User: The target is the bacterial molecular chaperone Tir: MKTGQDIEGYLIKMGVSYDELGADTWMIRDYEEHVENLVVTLNDPVVLFSVKLADIPDGCDRLRLYEELLRLNAAEMVHGAYGLEGNSIVATDTLQAENLDFNEFQASVDALNLSITTHYRRLAPFLSRGPKAKA
The starting nanobody is: EVQLQASGGGLVQPGGSLRLSCAASGIIISSYQSSWYRQAPGKQREVVATIMTDGKTKYQDSVEGRFTISRDMAKNTVYLQMNSLKPEDTAVYFCNALGIRAPQELYWGQGTQVTVSS

Modelled complex:
């Protein structure tokens, strides 16, 4: 069974800057371009990773945005998926805590980082002003 | 506007008890992970207790068995019941609320002073 000490050990081994936000909860700060706050939570039996890609502005073409996110999920995610949380686009991944090792932990962090840094520019046109359905 | 109002600190004798409150407005506190932190003069801030969204609680070793974190959904408030207080518990105590699936949602309350002294 993994403990918070095990997870913190992985963060140290990765050499990332992080803050502890609660028991068994850490935030990786400014790891890569556009990856500002990646939160890791150990809540047995899982480790949850979550990072915000962007807020969804008023007046964007939500239908096209959501279609693009679904297409990215299907074709271009090594680990995890995009989703909507409140009015934000987040990327999340979940691992089983039992027998988790450093390579699996690092792979989830790196895959989320890669997805966001690769997809940010591709999603940007959908997050700016577009034609409004009512107009 | 989201606000966390921490209160309940004070001066207490060793062995005494206090209950800290973290009242939330602008969010439903049970949808967030909440923690109490403390910071003594010249020391780093440390996590004391955490209550997860599913209700699980976790404690720093030095307070386990003496402190209890809980929440009251009707009052939208997180509590820290502190029993058997010791001089080393003297610190400013802070509460937070963290959106686990929305990590940009991190809110802090102002500190409340707890002083344990004879």
């Amino acid at each position: 069974m993994k403990t918070g000490q095990d997870i913190e050990g992985y963060l140290i081994k990765m050499g990332v800057s992080y803050d502890e936000l609660g028991a068994d909860t850490w935030m990786i700060r400014d790891y890569e371009e556009h990856v500002e706050n990646l939160v890791v939570t150990l809540n047995d039996p899982v480790v949850l990773f979550s990072v915000k890609l962007a807020d969804i502005p008023d007046g964007c073409d939500r239908l096209r945005l959501y279609e693009e996110l679904l297409r990215l999920n299907a074709a271009e995610m090594v680990h995890g998926a995009y989703g909507l949380e409140g009015n934000s686009i987040v990327a999340t991944d979940t691992l089983q805590a039992e027998n988790l090792d450093f390579n699996e932990f690092q792979a989830s962090v790196d895959a989320l980082n890669l997805s966001i840094t690769t997809h940010y520019r591709r999603l940007a046109p959908f997050l700016s002003r577009g034609p409004k359905a009512k107009a | 506007e989201v606000q966390l109002q921490a209160s309940g600190g004070g001066l207490v004798q060793p062995g005494g008890s206090l209950r800290l409150s973290c009242a939330a407005s602008g969010i439903i506190i049970s949808s967030y992970q909440s923690s109490w932190y403390r910071q003594a003069p010249g020391k780093q801030r440390e996590v004391v207790a955490t209550i997860m969204t599913d209700g699980k609680t976790k404690y720093q070793d030095s307070v386990e068995g003496r402190f209890t974190i809980s929440r009251d959904m009707a009052k939208n408030t997180v509590y820290l019941q502190m029993n058997s207080l010791k001089p080393e518990d003297t610190a400013v105590y802070f509460c937070n609320a963290l959106g686990i699936r929305a990590p940009q949602e991190l809110y802090w309350g102002q500190g409340t002073q707890v002083t344990v002294s004879s």
Where do they meet?

Reply: Numbering each chain sequentially, the nanobody's framework, CDR1 and CDR2 meet the target's strands and loop from Glu20 to Thr25, and CDR2 also reaches Leu42 to Asp44. CDR3 lies across strands bearing target Leu21, Val39, Leu48, Ser50 and Glu85. Every structure and binding effect here comes from computation, not experiment.

User: With arginine in place of binder Leu98, is binding tightened or loosened?

Reply: Greatly loosened, by prediction. Leu98 rests against target Leu21, a greasy neighbor that probably suits a charge poorly, though the variant cannot be placed reliably. The starting design remains the running best.

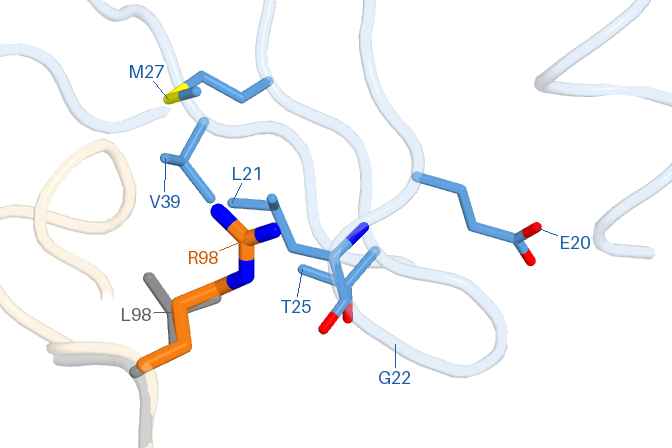
Arginine in place of Leu98, overlaid on the earlier pose near target Leu21, with the old side chain gray, the new orange and target residues blue. Only one of the repeated predictions is pictured each time, with dashes for its possible hydrogen bonds; the description keeps to bonds found in a majority of the models.

User: True or false: with histidine in place of Leu98 and tryptophan in place of Pro103, the nanobody no longer binds as well.

Reply: True, it is predicted to bind less well. Leu98 contacts target Leu21, and Pro103 fits against target Val39, Ser50 and Val51. Larger rings may disturb that fit, but the new pose is uncertain. Neither mutation stays.

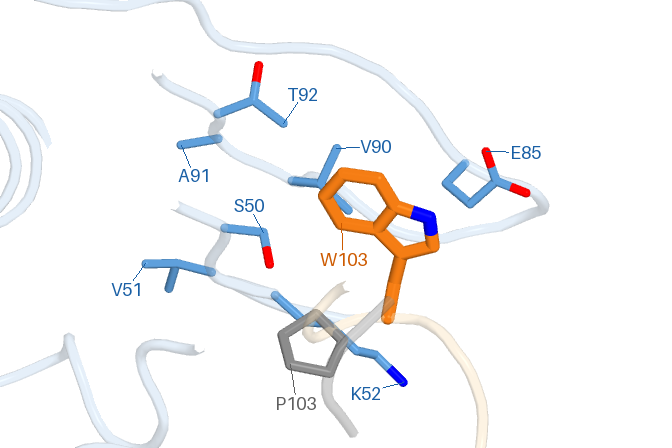
Tryptophan in place of Pro103, near target Ser50 and Val51.

User: Is leucine in place of binder Arg101, with methionine in place of Leu106, likely to strengthen binding?

Reply: No, the prediction is much weaker binding. The original residues touch target Leu48 and Glu85, and Leu21, respectively. Without a dependable new pose, the cause is unclear, and both mutations are dropped.

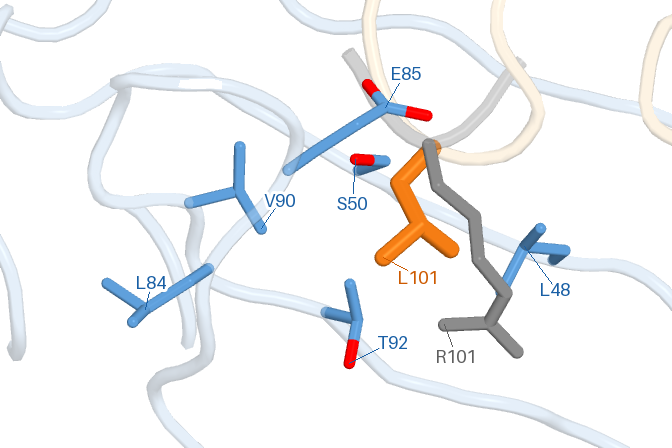
Leucine in place of Arg101, near target Leu48 and Glu85.

User: Does lysine in place of binder Met52 tighten or loosen binding?

Reply: It tightens it, by the look of the model. Methionine only grazes target Thr41 and Leu42. Lysine lies along target Ala23 and Asp24, forms a salt bridge with Asp24 and hydrogen-bonds to the Leu42 backbone as the pose shifts. Its long, positively charged side chain seems to suit these oxygens. This becomes the running best.

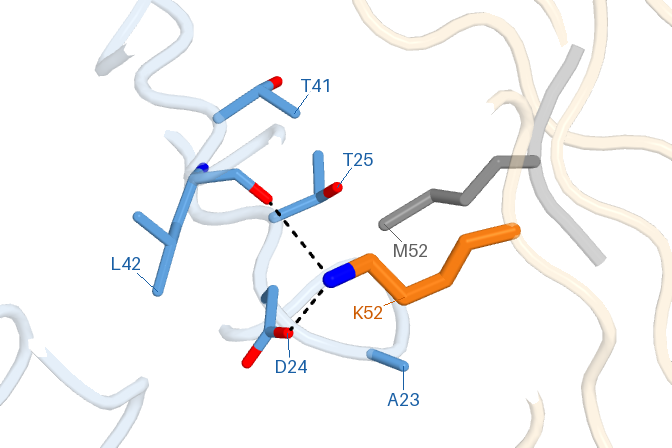
Lysine in place of Met52, near target Asp24 and Leu42.

User: True or false: phenylalanine in place of binder Lys52, with leucine in place of Arg101, weakens binding.

Reply: True, and the predicted loss is large. In a shifted pose, Phe52 touches target Thr41 but loses lysine's salt bridge and hydrogen bond. Leu101 trades target Leu48 for Glu85 and bonds through its backbone to Ser50. Either mutation could be responsible, and neither is kept.

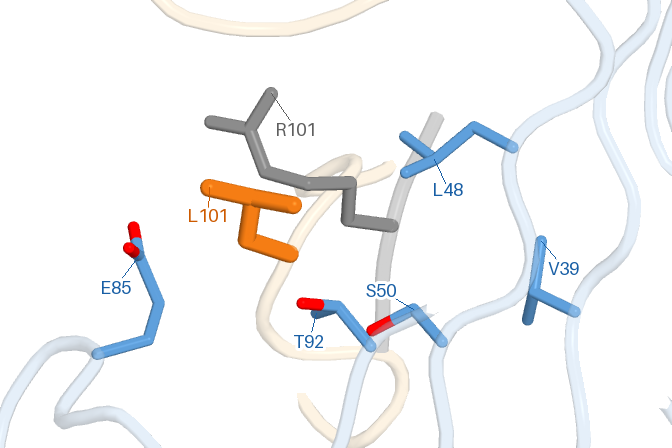
Leucine in place of Arg101, near target Ser50 and Glu85.

User: Are phenylalanine in place of binder Leu98, lysine in place of Gly99 and histidine in place of Gln104 likely to strengthen binding?

Reply: Yes, stronger binding is expected. Phe98 keeps leucine's contacts with target Leu21 and Thr25 and adds Met27 and Val39. Lys99 forms a salt bridge with target Glu85, where glycine has no steady partner. His104 exchanges target Leu21 for Met27, Asn37, Val39 and Ser50, hydrogen-bonding to the Asn37 and Ser50 backbones. The rings plausibly cover the strands better, but the credit is shared, and all three join the running best.

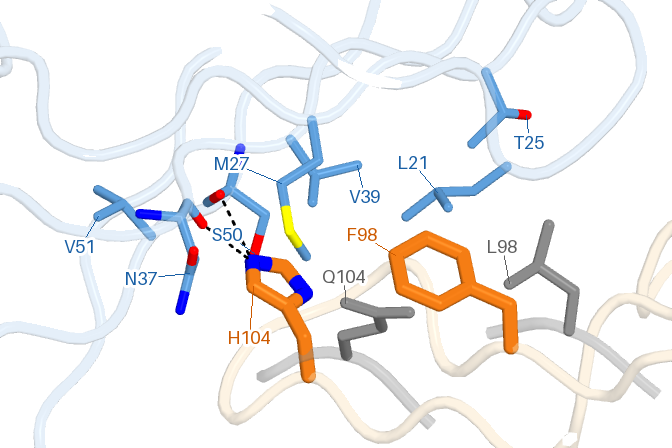
Histidine in place of Gln104 and phenylalanine in place of Leu98, near target Met27 and Val39.

User: With isoleucine in place of binder Thr50, tyrosine in place of Lys52 and arginine in place of Lys58, is binding tightened or loosened?

Reply: Sharply loosened in the model, with no trustworthy pose. Thr50 and Lys52 hydrogen-bond to the target backbone at Ala23 and Leu42, while Lys58 pairs with target Asp24. Disturbing that polar network may be the cost. The running best stands.

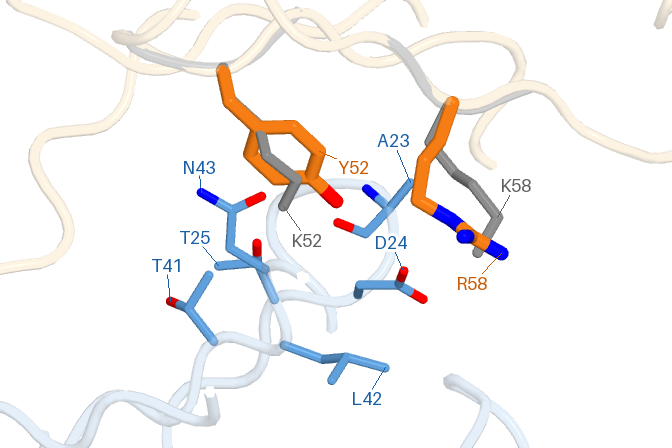
Tyrosine in place of Lys52 and arginine in place of Lys58, overlaid on the earlier pose near target Asp24.

User: True or false: with arginine in place of Lys56 and leucine in place of Phe98, the nanobody binds less well than the running best.

Reply: True, as computed. Arg56 keeps the bond to target Asp44's backbone and adds one to Asn43, but Leu98 gives up target Met27 and Val39. That lost packing is a plausible cause, though this round does not isolate it. Both are discarded.

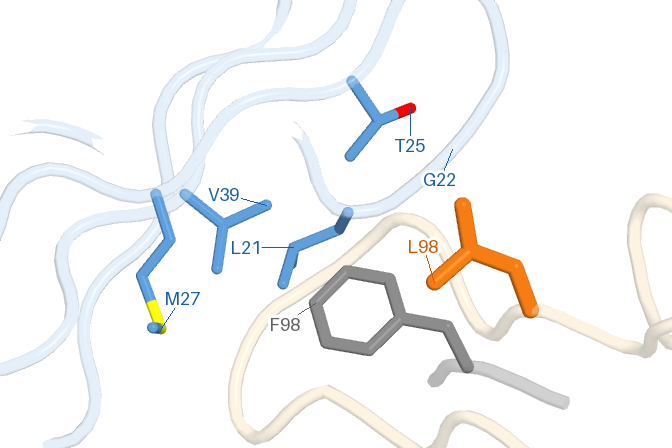
Leucine in place of Phe98, near target Leu21, Met27 and Val39.

User: Is aspartate in place of both binder Ile28 and Asn96 likely to strengthen binding?

Reply: Yes, predicted binding improves. Local contacts do not explain it: Asn96 only brushes target Leu21, and neither Ile28 nor either aspartate has a steady partner. Elsewhere, binder Gln33 and Lys56 gain hydrogen bonds to target Leu21 and Asn43, while binder Tyr37 loses one to Glu20. Both mutations enter the running best.

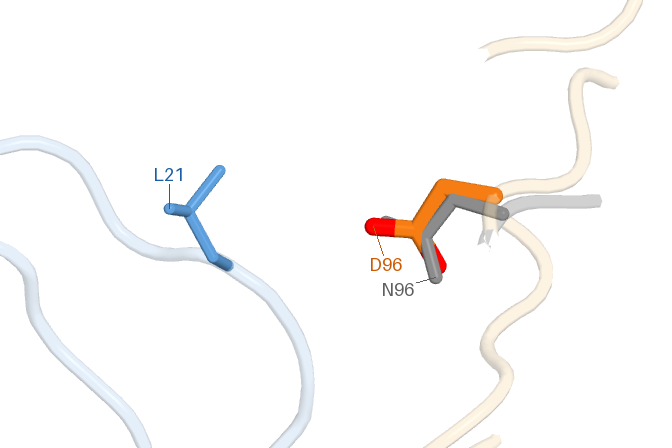
Aspartate in place of Asn96, near target Leu21.

User: With leucine in place of binder Lys52, asparagine in place of Lys99 and glutamate in place of Ala102, is binding tighter or looser?

Reply: Far looser, the model suggests. The pose shifts, Leu52 loses the bond to target Leu42, and Asn99 loses a faint contact with target Glu85. Glu102 gives up alanine's hold on target Ser50, Val51, Lys52 and Val90 and sits against Glu85, where like charges may repel. None carries forward.

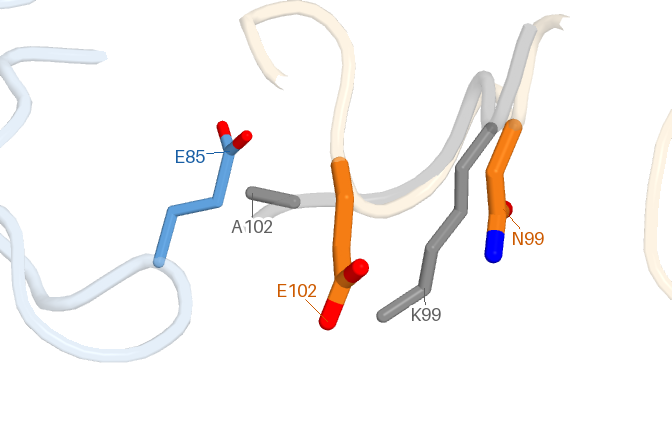
Glutamate in place of Ala102 and asparagine in place of Lys99 near target Glu85, with the old binder overlaid on the new pose.

User: True or false: tyrosine in place of binder Lys52, alone, weakens binding.

Reply: True, predicted binding falls steeply. No reliable pose emerges, but a rigid ring probably cannot reproduce lysine's bond to the target Leu42 backbone. Lysine stays.

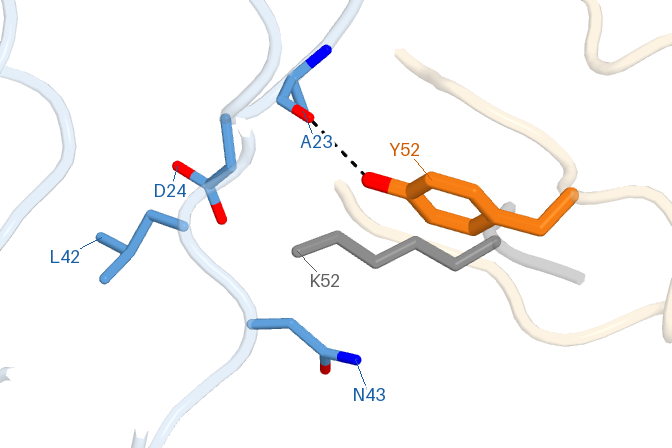
Tyrosine in place of Lys52, near target Asp24 and Leu42.

User: Are histidine in place of binder Ile100 and tyrosine in place of Pro103 likely to strengthen binding?

Reply: No, they are expected to weaken it greatly. Ile100 leans on target Thr41, and Pro103 on target Glu85 and Ser88. Proline may also hold the loop's shape, although the variant's placement is unresolved. Both originals remain.

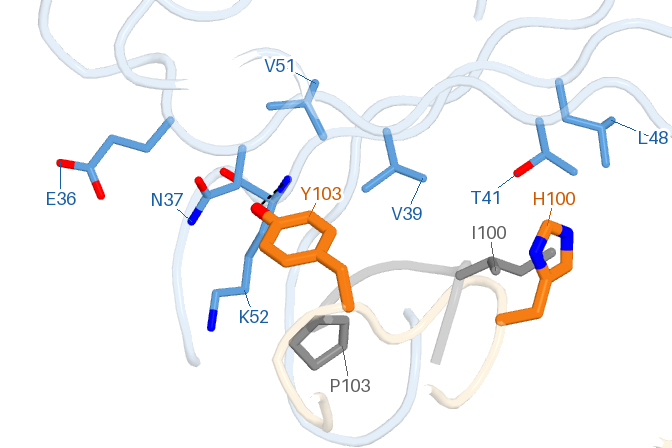
Histidine in place of Ile100 and tyrosine in place of Pro103, near target Thr41 and Val51.

User: Does tyrosine in place of binder Asp54 tighten or loosen binding?

Reply: It loosens it, by prediction. Aspartate hydrogen-bonds to target Asn43, whereas tyrosine finds no lasting contact. Binder Lys56 also loses its bond to Asn43, suggesting that Asp54 helps position it. Aspartate is retained.

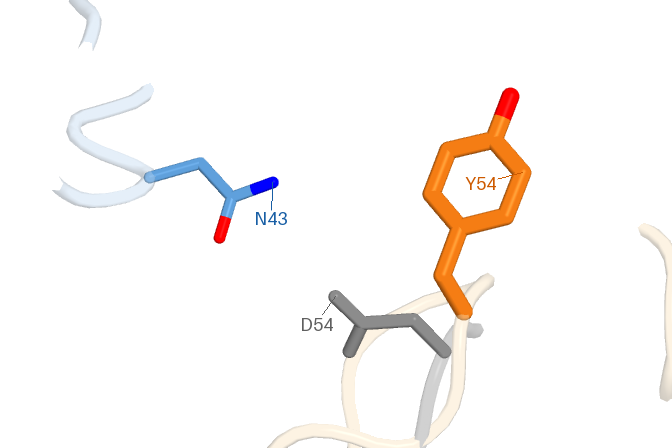
Tyrosine in place of Asp54, near target Asn43.

User: True or false: with valine in place of Thr50, leucine in place of Ile100 and glutamate in place of Leu106, the nanobody binds less well.

Reply: True, far less well in the model, and its pose is uncertain. Valine lacks threonine's hydroxyl for bonding to target Ala23, leucine alters the shape facing target Thr41, and glutamate brings charge toward target Leu21. Any could matter, and all are dropped.

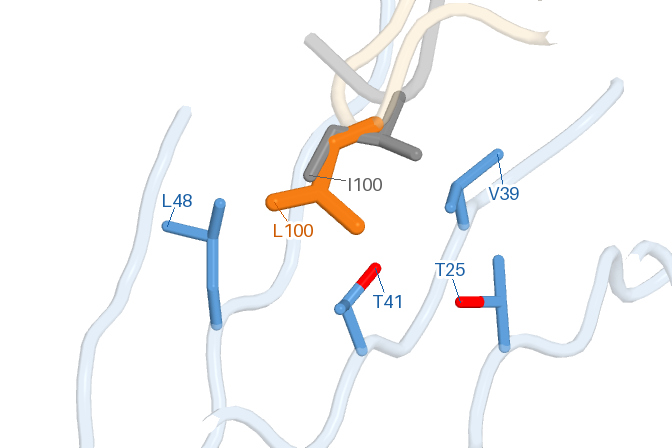
Leucine in place of Ile100, overlaid on the earlier pose near target Thr41.

User: Are aspartate in place of binder Thr50, arginine in place of Lys58 and tyrosine in place of Phe98 likely to strengthen binding?

Reply: No, computed binding is much weaker. Thr50 and Lys58 hold target Ala23 and Asp24, where another acid may be repelled, and Phe98's mostly greasy patch may disfavor a hydroxyl. With no firm pose, these remain guesses. The running best is unchanged.

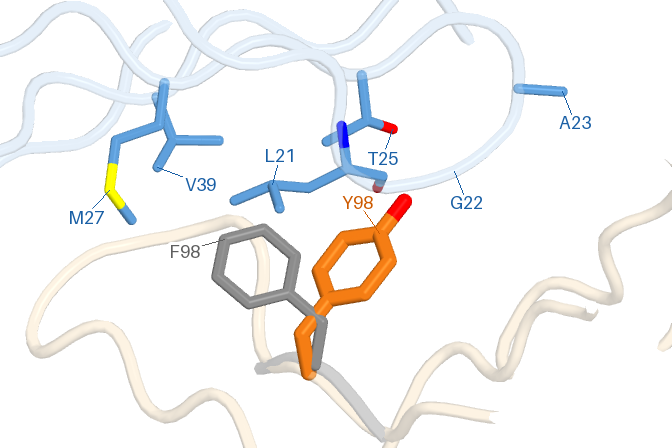
Tyrosine in place of Phe98, overlaid on the earlier pose near target Leu21 and Met27.

User: With arginine in place of binder Ala102, is binding tightened or loosened?

Reply: Greatly loosened, by the look of the prediction. Alanine nestles against target Val51, Lys52 and Val90, its backbone bonded to Ser50. Arginine yields no convincing pose and is probably too large, so alanine stays.

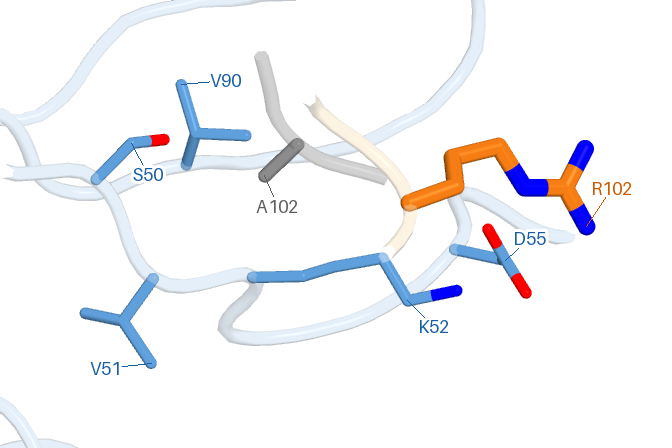
Arginine in place of Ala102, near target Val51, Lys52 and Val90.

User: True or false: serine in place of binder Lys56, with isoleucine in place of Phe98, weakens binding.

Reply: True, by a wide predicted margin. Serine loses lysine's bonds to target Asn43 and Asp44, and binder Asp54 also lets go of Asn43. Isoleucine retains only target Leu21 from phenylalanine's patch. Both seem too short, and neither is adopted.

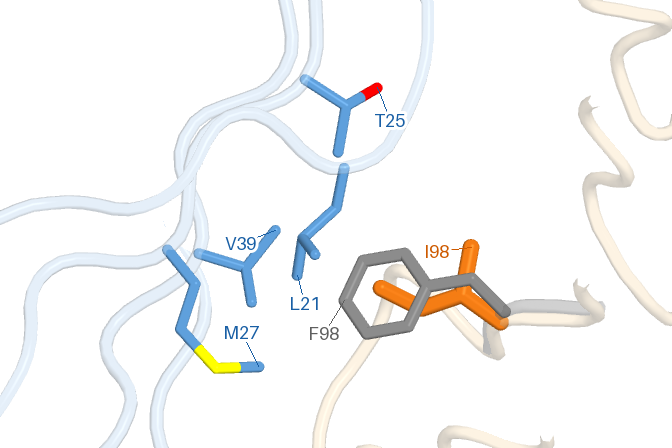
Isoleucine in place of Phe98, near target Leu21, Met27 and Val39.

User: Which design is best overall?

Reply: The one carrying Asp28, Lys52, Asp96, Phe98, Lys99 and His104. It has a confidently modelled interface and is predicted to bind far better than the start: EVQLQASGGGLVQPGGSLRLSCAASGIDISSYQSSWYRQAPGKQREVVATIKTDGKTKYQDSVEGRFTISRDMAKNTVYLQMNSLKPEDTAVYFCDAFKIRAPHELYWGQGTQVTVSS

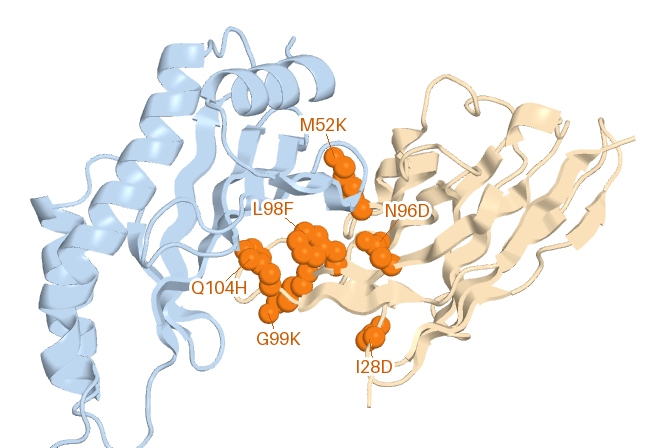
The final complex, with the target pale blue, the binder pale orange and the changed side chains as orange spheres.

User: What does this target want from a binder?

Reply: The predictions favor a polar CDR2: Thr50 and Lys58 at target Ala23 and Asp24, Lys52 reaching the target Leu42 backbone, and Asp54 and Lys56 at target Asn43 and Asp44. In CDR3, they favor close packing, with Phe98 and His104 over target Met27 and Val39, Leu106 on target Leu21, and a small Ala102 beside target Val90. Asp28, Asp96 and Lys99 come with improved designs, but their own roles are unclear.

The clearest things to avoid, each supported by a single mutation, are tyrosine at binder position 52 or 54 and arginine at 98 or 102. Large rings at 103, smaller side chains at 98 and replacements for Thr50 also fare poorly, though that evidence comes from combined mutations.